An arginine on a helix near the N-terminus is the landmark of this site on RelE, an addiction module toxin from a Planctomycetota bacterium. The rest of the site lies largely along a C-terminal helix that mixes acidic and hydrophobic residues. The binder is a nanobody, numbered sequentially along its chain. Every structure and binding effect described here is computed, not measured.

Target: MRFIEAAPFSRKRPSLMTDDELQALLRHLAEHPQSGDAIPGTGGFRKIRWANSQRKKGKRSGSRTIYLFVSLVDTIHLLTIYDHEDKDDLTSAEKRELATIAKDLKALAKQKGKTP

Starting nanobody: DVQLVESGGGLVQPGGSLRLSCAASGRTDSDKIWGWFRQAPGKEREFVVAIMGSGGAYDAVSLEGRFTISRDNAKNTVYLQINSLRPEDTAVYYCASSPDYVLLSQLDPRDMHYWGQGTLVTVSS

Computed backbone of the complex, before any changes:
């Protein structure tokens, strides 16, 4: 299993989860890549709730990671992360952007599969 | 690496139009998004408009559709059309690109990997 972090994930993750919590998330996704909730209309993006040990640990709050599993190349793309309190749900426009990204990532995977 | 060079800046009158160009060279086929940002004197750099290489464009709502991005894949060039220019549009305009996918509606300058040197647009009253 390969993990690819997009810049927004890398930039925001340290304020939302520790390195140890990140490693636990990655181990979980390596074993259960489809455990996140599918986001309708996005071409396969999923949302997974994970621990947030920052100031919000004592509240019912957590981080949300938006990711895509591309099984053809055994790869998970970690697109972005946010605090539950900062964002309720993805807008229709955001879901359409994710669908475009998913289509492009799947097309890139098919090209790599053709050119081993 | 990607190298970006902006051109087309200059002095224009209010209500006028201007077209900026951003010529890209290097490993441009790995880049996924292209965008324009601007920085007025004493202000932070702000998002103007961006386009995904596979299609889809998004502009800042506060700019009221006056800024349009387009791409010429054959020339590896991205354009910014600026219409109905106002004095508050005076700024250095920067082209930027990234190999990472980002939601264009949430684009942050800190998520951009490559930057041009900028081109000055001055709107005189």

The nanobody's CDR3 spans both helices, from the target's Arg11 to its Glu97 and Ile101. Each round is compared with the parent, the best design so far, and swaps always name binder residues.

## Round 1: p.Val102Arg

The binder carrying p.Val102Arg is predicted to bind far less well than the parent. Val102 rests against the target's Pro8, whereas the arginine variant has no reliable pose. A long, charged side chain probably suits this nonpolar contact poorly.

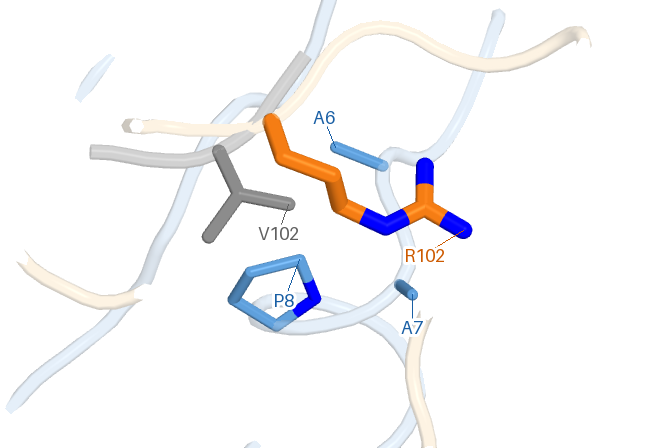
The p.Val102Arg swap near target Ala6, Ala7 and Pro8, with the old side chain gray, the new one orange and target residues blue. Dashes in these pictures mark polar contacts in a single prediction; some don't hold up in repeat predictions, and the text doesn't count them.

## Round 2: p.Tyr101Arg, p.Val102Phe, p.Asp111Gln

Summed up, p.Tyr101Arg with p.Val102Phe and p.Asp111Gln is predicted to be far worse. In the parent, Tyr101 lies against the target's Ile101, Asp104 and Leu105 and hydrogen-bonds to Asp104. Val102 and Asp111 touch target Pro8, and Asp111 forms a salt bridge with Arg11. The variant cannot be placed confidently, and no single swap can be blamed.

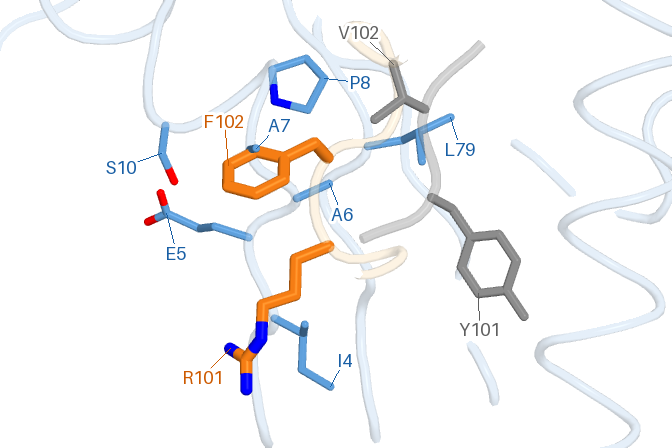
The p.Tyr101Arg and p.Val102Phe swaps, laid onto the parent's pose near target Ala6, Ala7, Pro8 and Leu79.

## Round 3: p.Met52Phe

Introduced into CDR2, p.Met52Phe leaves predicted affinity about the same. The ring keeps methionine's contacts with target Thr100 and Ile101 and adds Asp104, while the binder's Tyr58 and Asp59 reach target Arg96. However, binder Val102 leaves Pro8 and Asp100 loses its hydrogen bond to the Ala7 backbone, so gains and losses may cancel. The parent stays.

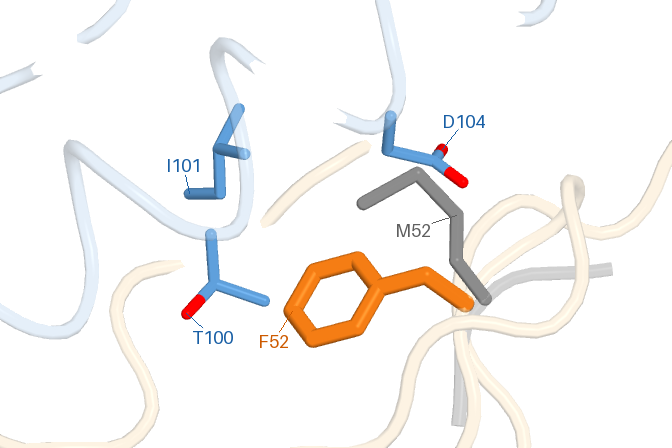
The p.Met52Phe swap beside target Thr100, Ile101 and Asp104, with the old binder laid onto the new pose.

## Round 4: p.Arg110Trp

The p.Arg110Trp swap is worth a look because it sharply impairs predicted binding. Arg110 lies against the target's Arg11 despite their like charges, while tryptophan finds no lasting contact. Binder Asp100 also lets go of Ala6 and the Ala7 backbone. Removing a repulsion apparently does little good if the packing goes with it.

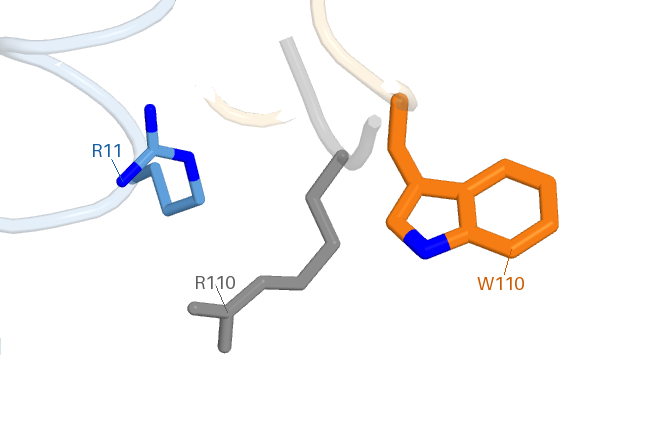
The p.Arg110Trp swap with target Arg11.

## Round 5: p.Gly53Phe

With p.Gly53Phe, the binder outperforms the parent in predicted binding. Glycine makes no steady contact, whereas phenylalanine grazes target Asp104, and the binder's Lys32 now meets Leu108. These modest additions may extend coverage of the C-terminal helix. This design becomes the parent.

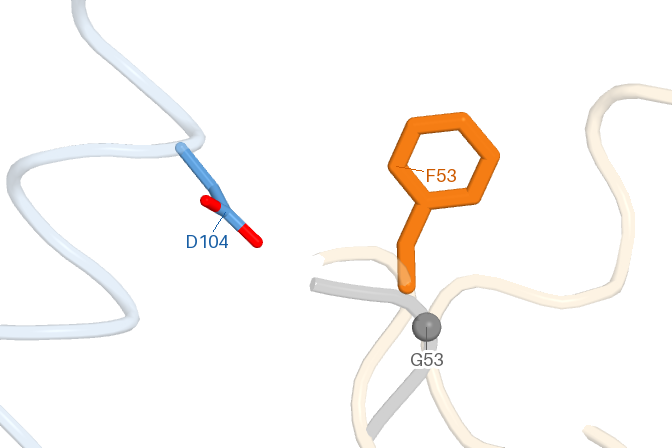
The p.Gly53Phe swap with target Asp104.

## Round 6: p.Met52Asn, p.Phe53Trp, p.Arg110Glu

In a word, the prediction for p.Met52Asn, p.Phe53Trp and p.Arg110Glu together is neutral. Asn52 gives up methionine's contacts with target Thr100 and Ile101, but Trp53 covers both, along with Asp104. Glu110 sits against Arg11 without forming a steady salt bridge. Binder Lys32 trades Leu108 for a salt bridge with Asp104, while Ser54 loses a hydrogen bond to that aspartate. The changes seem to balance, and none is kept.

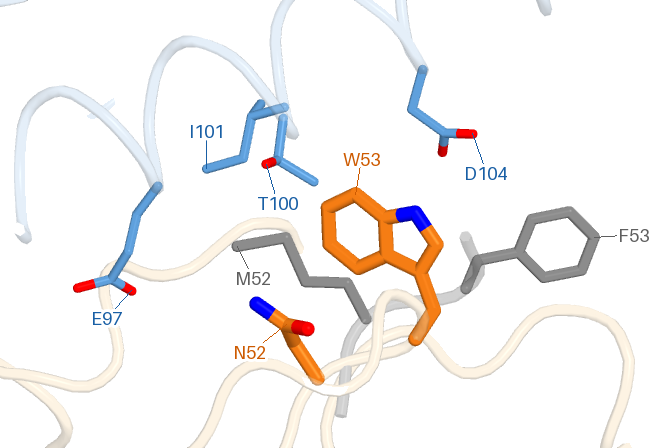
The p.Phe53Trp and p.Met52Asn swaps near target Glu97, Thr100, Ile101 and Asp104.

## Round 7: p.Asp108His

Placed in the parent, p.Asp108His severely compromises predicted affinity. Aspartate lies against target Arg11, which histidine only brushes, and the binder's Asp100 and Asp111 both lose contacts with Ala7. Removing a negative charge near the arginine may loosen the loop in this setting.

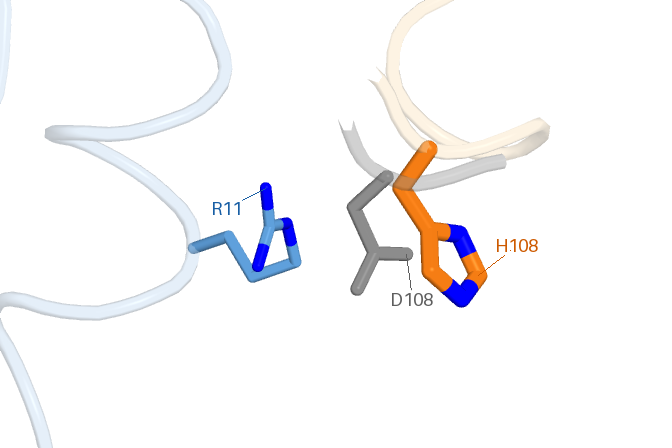
The p.Asp108His swap with target Arg11.

## Round 8: p.Lys32Leu, p.Arg110Glu, p.Asp111Tyr

Together, p.Lys32Leu, p.Arg110Glu and p.Asp111Tyr deserve attention because they greatly weaken predicted binding. The parent's Lys32 touches target Leu108, and Arg110 and Asp111 both meet Arg11; the variant has no trustworthy pose. Since Glu110 is tolerated in the round 6 combination, losing the Asp111 salt bridge is a plausible cause, though it is not isolated.

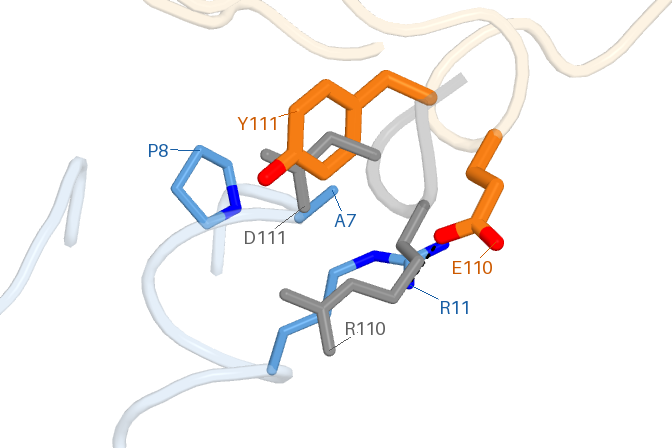
The p.Asp111Tyr and p.Arg110Glu swaps near target Ala7, Pro8 and Arg11.

## Round 9: p.Leu103Phe

The binder carrying p.Leu103Phe falls far short of the parent in predicted binding. Leucine nestles against target Glu97 and Leu98, and phenylalanine keeps both while adding Glu94. The contacts alone do not explain the drop, although the larger, rigid ring may fit less comfortably.

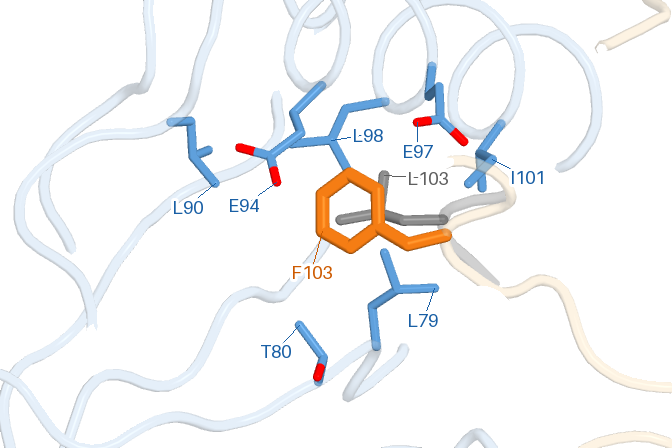
The p.Leu103Phe swap among target Leu79, Glu94, Glu97, Leu98 and Ile101.

## Round 10: p.Met52Asn, p.Gln106Asp, p.Asp108His

One word for p.Met52Asn, p.Gln106Asp and p.Asp108His together, as modelled, is better. Gln106 hydrogen-bonds to target Glu94, whereas Asp106 forms a salt bridge with Lys12, hydrogen-bonds to Thr80, touches Pro8 and makes a backbone hydrogen bond with Arg11. His108 keeps contact with Arg11. Asn52 hydrogen-bonds to Glu97, leaving Phe53 to cover Thr100 and Ile101, and binder Lys32 moves from Leu108 to pair with Asp104.

Asp106 may supply the nearby negative charge that His108 removes, which would explain the contrast with round 7, but no swap can take sole credit. All three enter the parent.

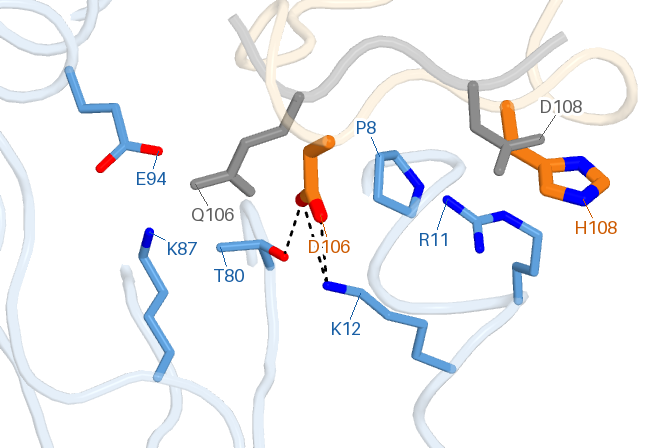
The p.Gln106Asp and p.Asp108His swaps near target Pro8, Arg11, Lys12, Thr80 and Glu94.

## Round 11: p.Phe53Arg, p.Asp100Tyr, p.Ser105Arg

Introduced together, p.Phe53Arg, p.Asp100Tyr and p.Ser105Arg give a much poorer predicted affinity. Arg105 replaces serine's hydrogen bond to target Glu94 with a salt bridge and reaches Tyr82 and the Asp89 backbone. But Arg53 abandons Thr100 and Ile101, Tyr100 loses aspartate's faint touch on Ala7, and binder Lys32 parts from Asp104. The new polar contacts apparently cannot repay these losses.

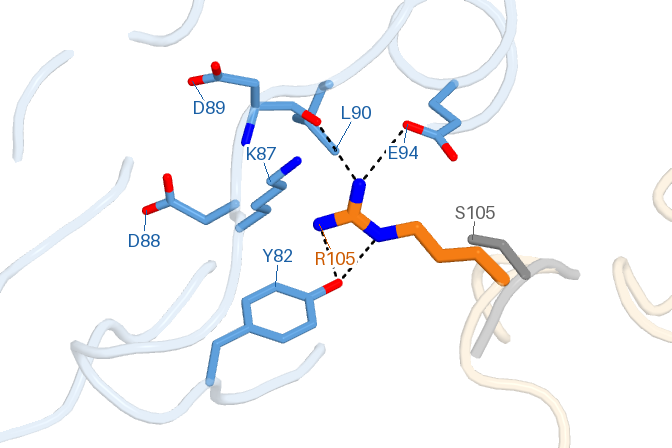
The p.Ser105Arg swap near target Tyr82, Asp89 and Glu94.

## Round 12: p.Trp34Tyr

What stands out about p.Trp34Tyr is that it hardly moves predicted binding. Neither aromatic side chain at this CDR1 position holds a contact with the target, which likely explains the indifference. Trp34 stays.

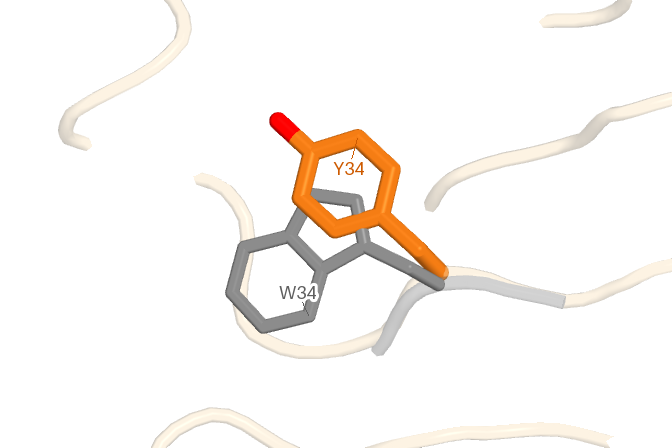
The p.Trp34Tyr swap, with no target residue close enough to draw.

## Round 13: p.Asp100Ser

Carrying p.Asp100Ser, the binder is predicted to bind better than the parent. Asp100 by now only skims target Ala7, while serine restores the hydrogen bond to its backbone seen in the starting design. Binder Asp106 loses its touch on Pro8. A small, uncharged hydroxyl probably fits beside the target's main chain more easily than a carboxylate. Ser100 is carried forward.

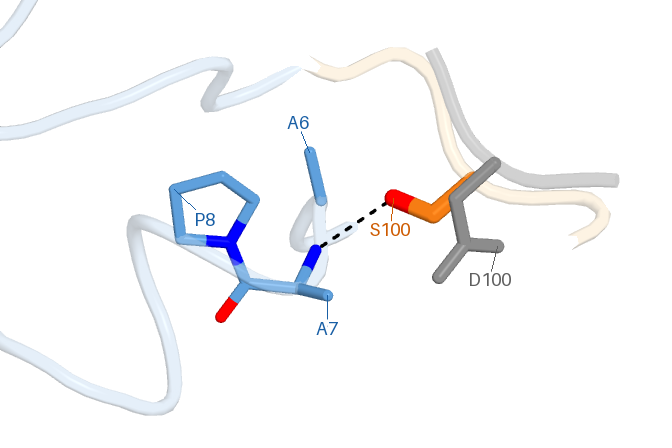
The p.Asp100Ser swap near target Ala6, Ala7 and Pro8.

## Round 14: p.His113Asp

For p.His113Asp, the one-word prediction is neutral. Neither residue engages the target steadily, so the added charge seems to have no partner. The parent keeps His113.

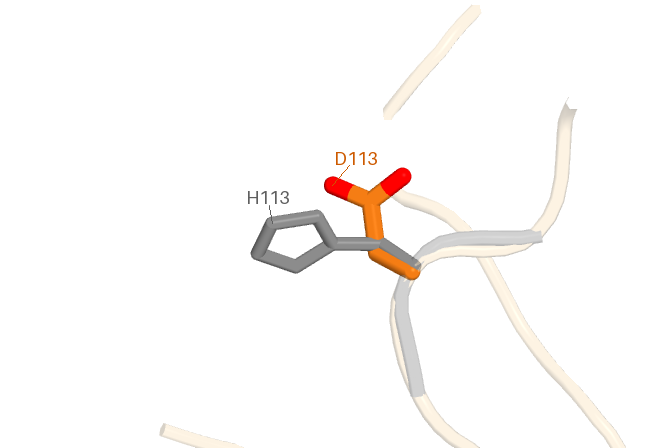
The p.His113Asp swap, with no target residue near enough to draw.

## Round 15: p.Asn52Leu

Brought into the parent, p.Asn52Leu lowers predicted affinity steeply. Asparagine's hydrogen bond to target Glu97 disappears, and leucine settles on Thr100, Ile101 and Asp104. Binder Phe53 shifts from Thr100 and Ile101 to Leu108, and Lys32 loses its salt bridge with Asp104. Methionine and phenylalanine both serve at position 52 earlier, so the trouble is probably competition with Phe53 in this arrangement, rather than hydrophobicity itself.

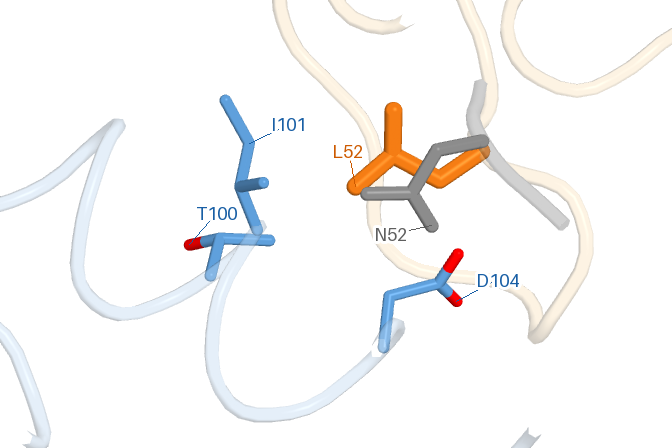
The p.Asn52Leu swap beside target Thr100, Ile101 and Asp104, with the old binder laid onto the new pose.

## What the target wants

The best design comes from round 13 and carries p.Met52Asn, p.Gly53Phe, p.Asp100Ser, p.Gln106Asp and p.Asp108His. It has a confidently modelled interface and is predicted to bind far better than the starting nanobody.

Final nanobody: DVQLVESGGGLVQPGGSLRLSCAASGRTDSDKIWGWFRQAPGKEREFVVAINFSGGAYDAVSLEGRFTISRDNAKNTVYLQINSLRPEDTAVYYCASSPSYVLLSDLHPRDMHYWGQGTLVTVSS

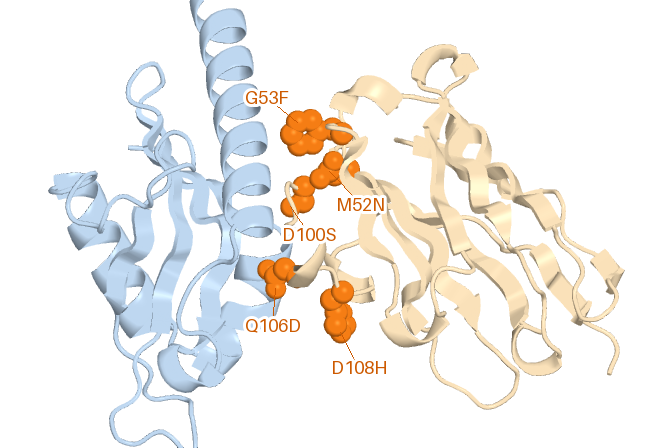
The final complex, with the target pale blue, the binder pale orange and side chains that differ from the start as orange spheres.

Along the target's C-terminal helix, the predictions favor aromatic rings at binder positions 53 and 101 over Ile101 and its neighbors, and leucine at 103 against Leu98. Polar partners serve the helix's acids: Lys32 and Tyr101 for Asp104, Asn52 and the backbone of Leu104 for Glu97, and Ser105 for Glu94.

At the N-terminal helix, they favor small side chains close in, with Ser100 at the target's Ala7 backbone and Val102 on Pro8. Aspartates at binder positions 106 and 111 answer the target's Lys12 and Arg11, while His108 and Arg110 flank that arginine.

The predictions argue against arginine at binder position 102, phenylalanine at 103, tryptophan at 110, leucine at 52 beside Phe53, and histidine at 108 without its accompanying swaps. Both combinations that remove Asp111 also fare badly, so its salt bridge looks worth preserving.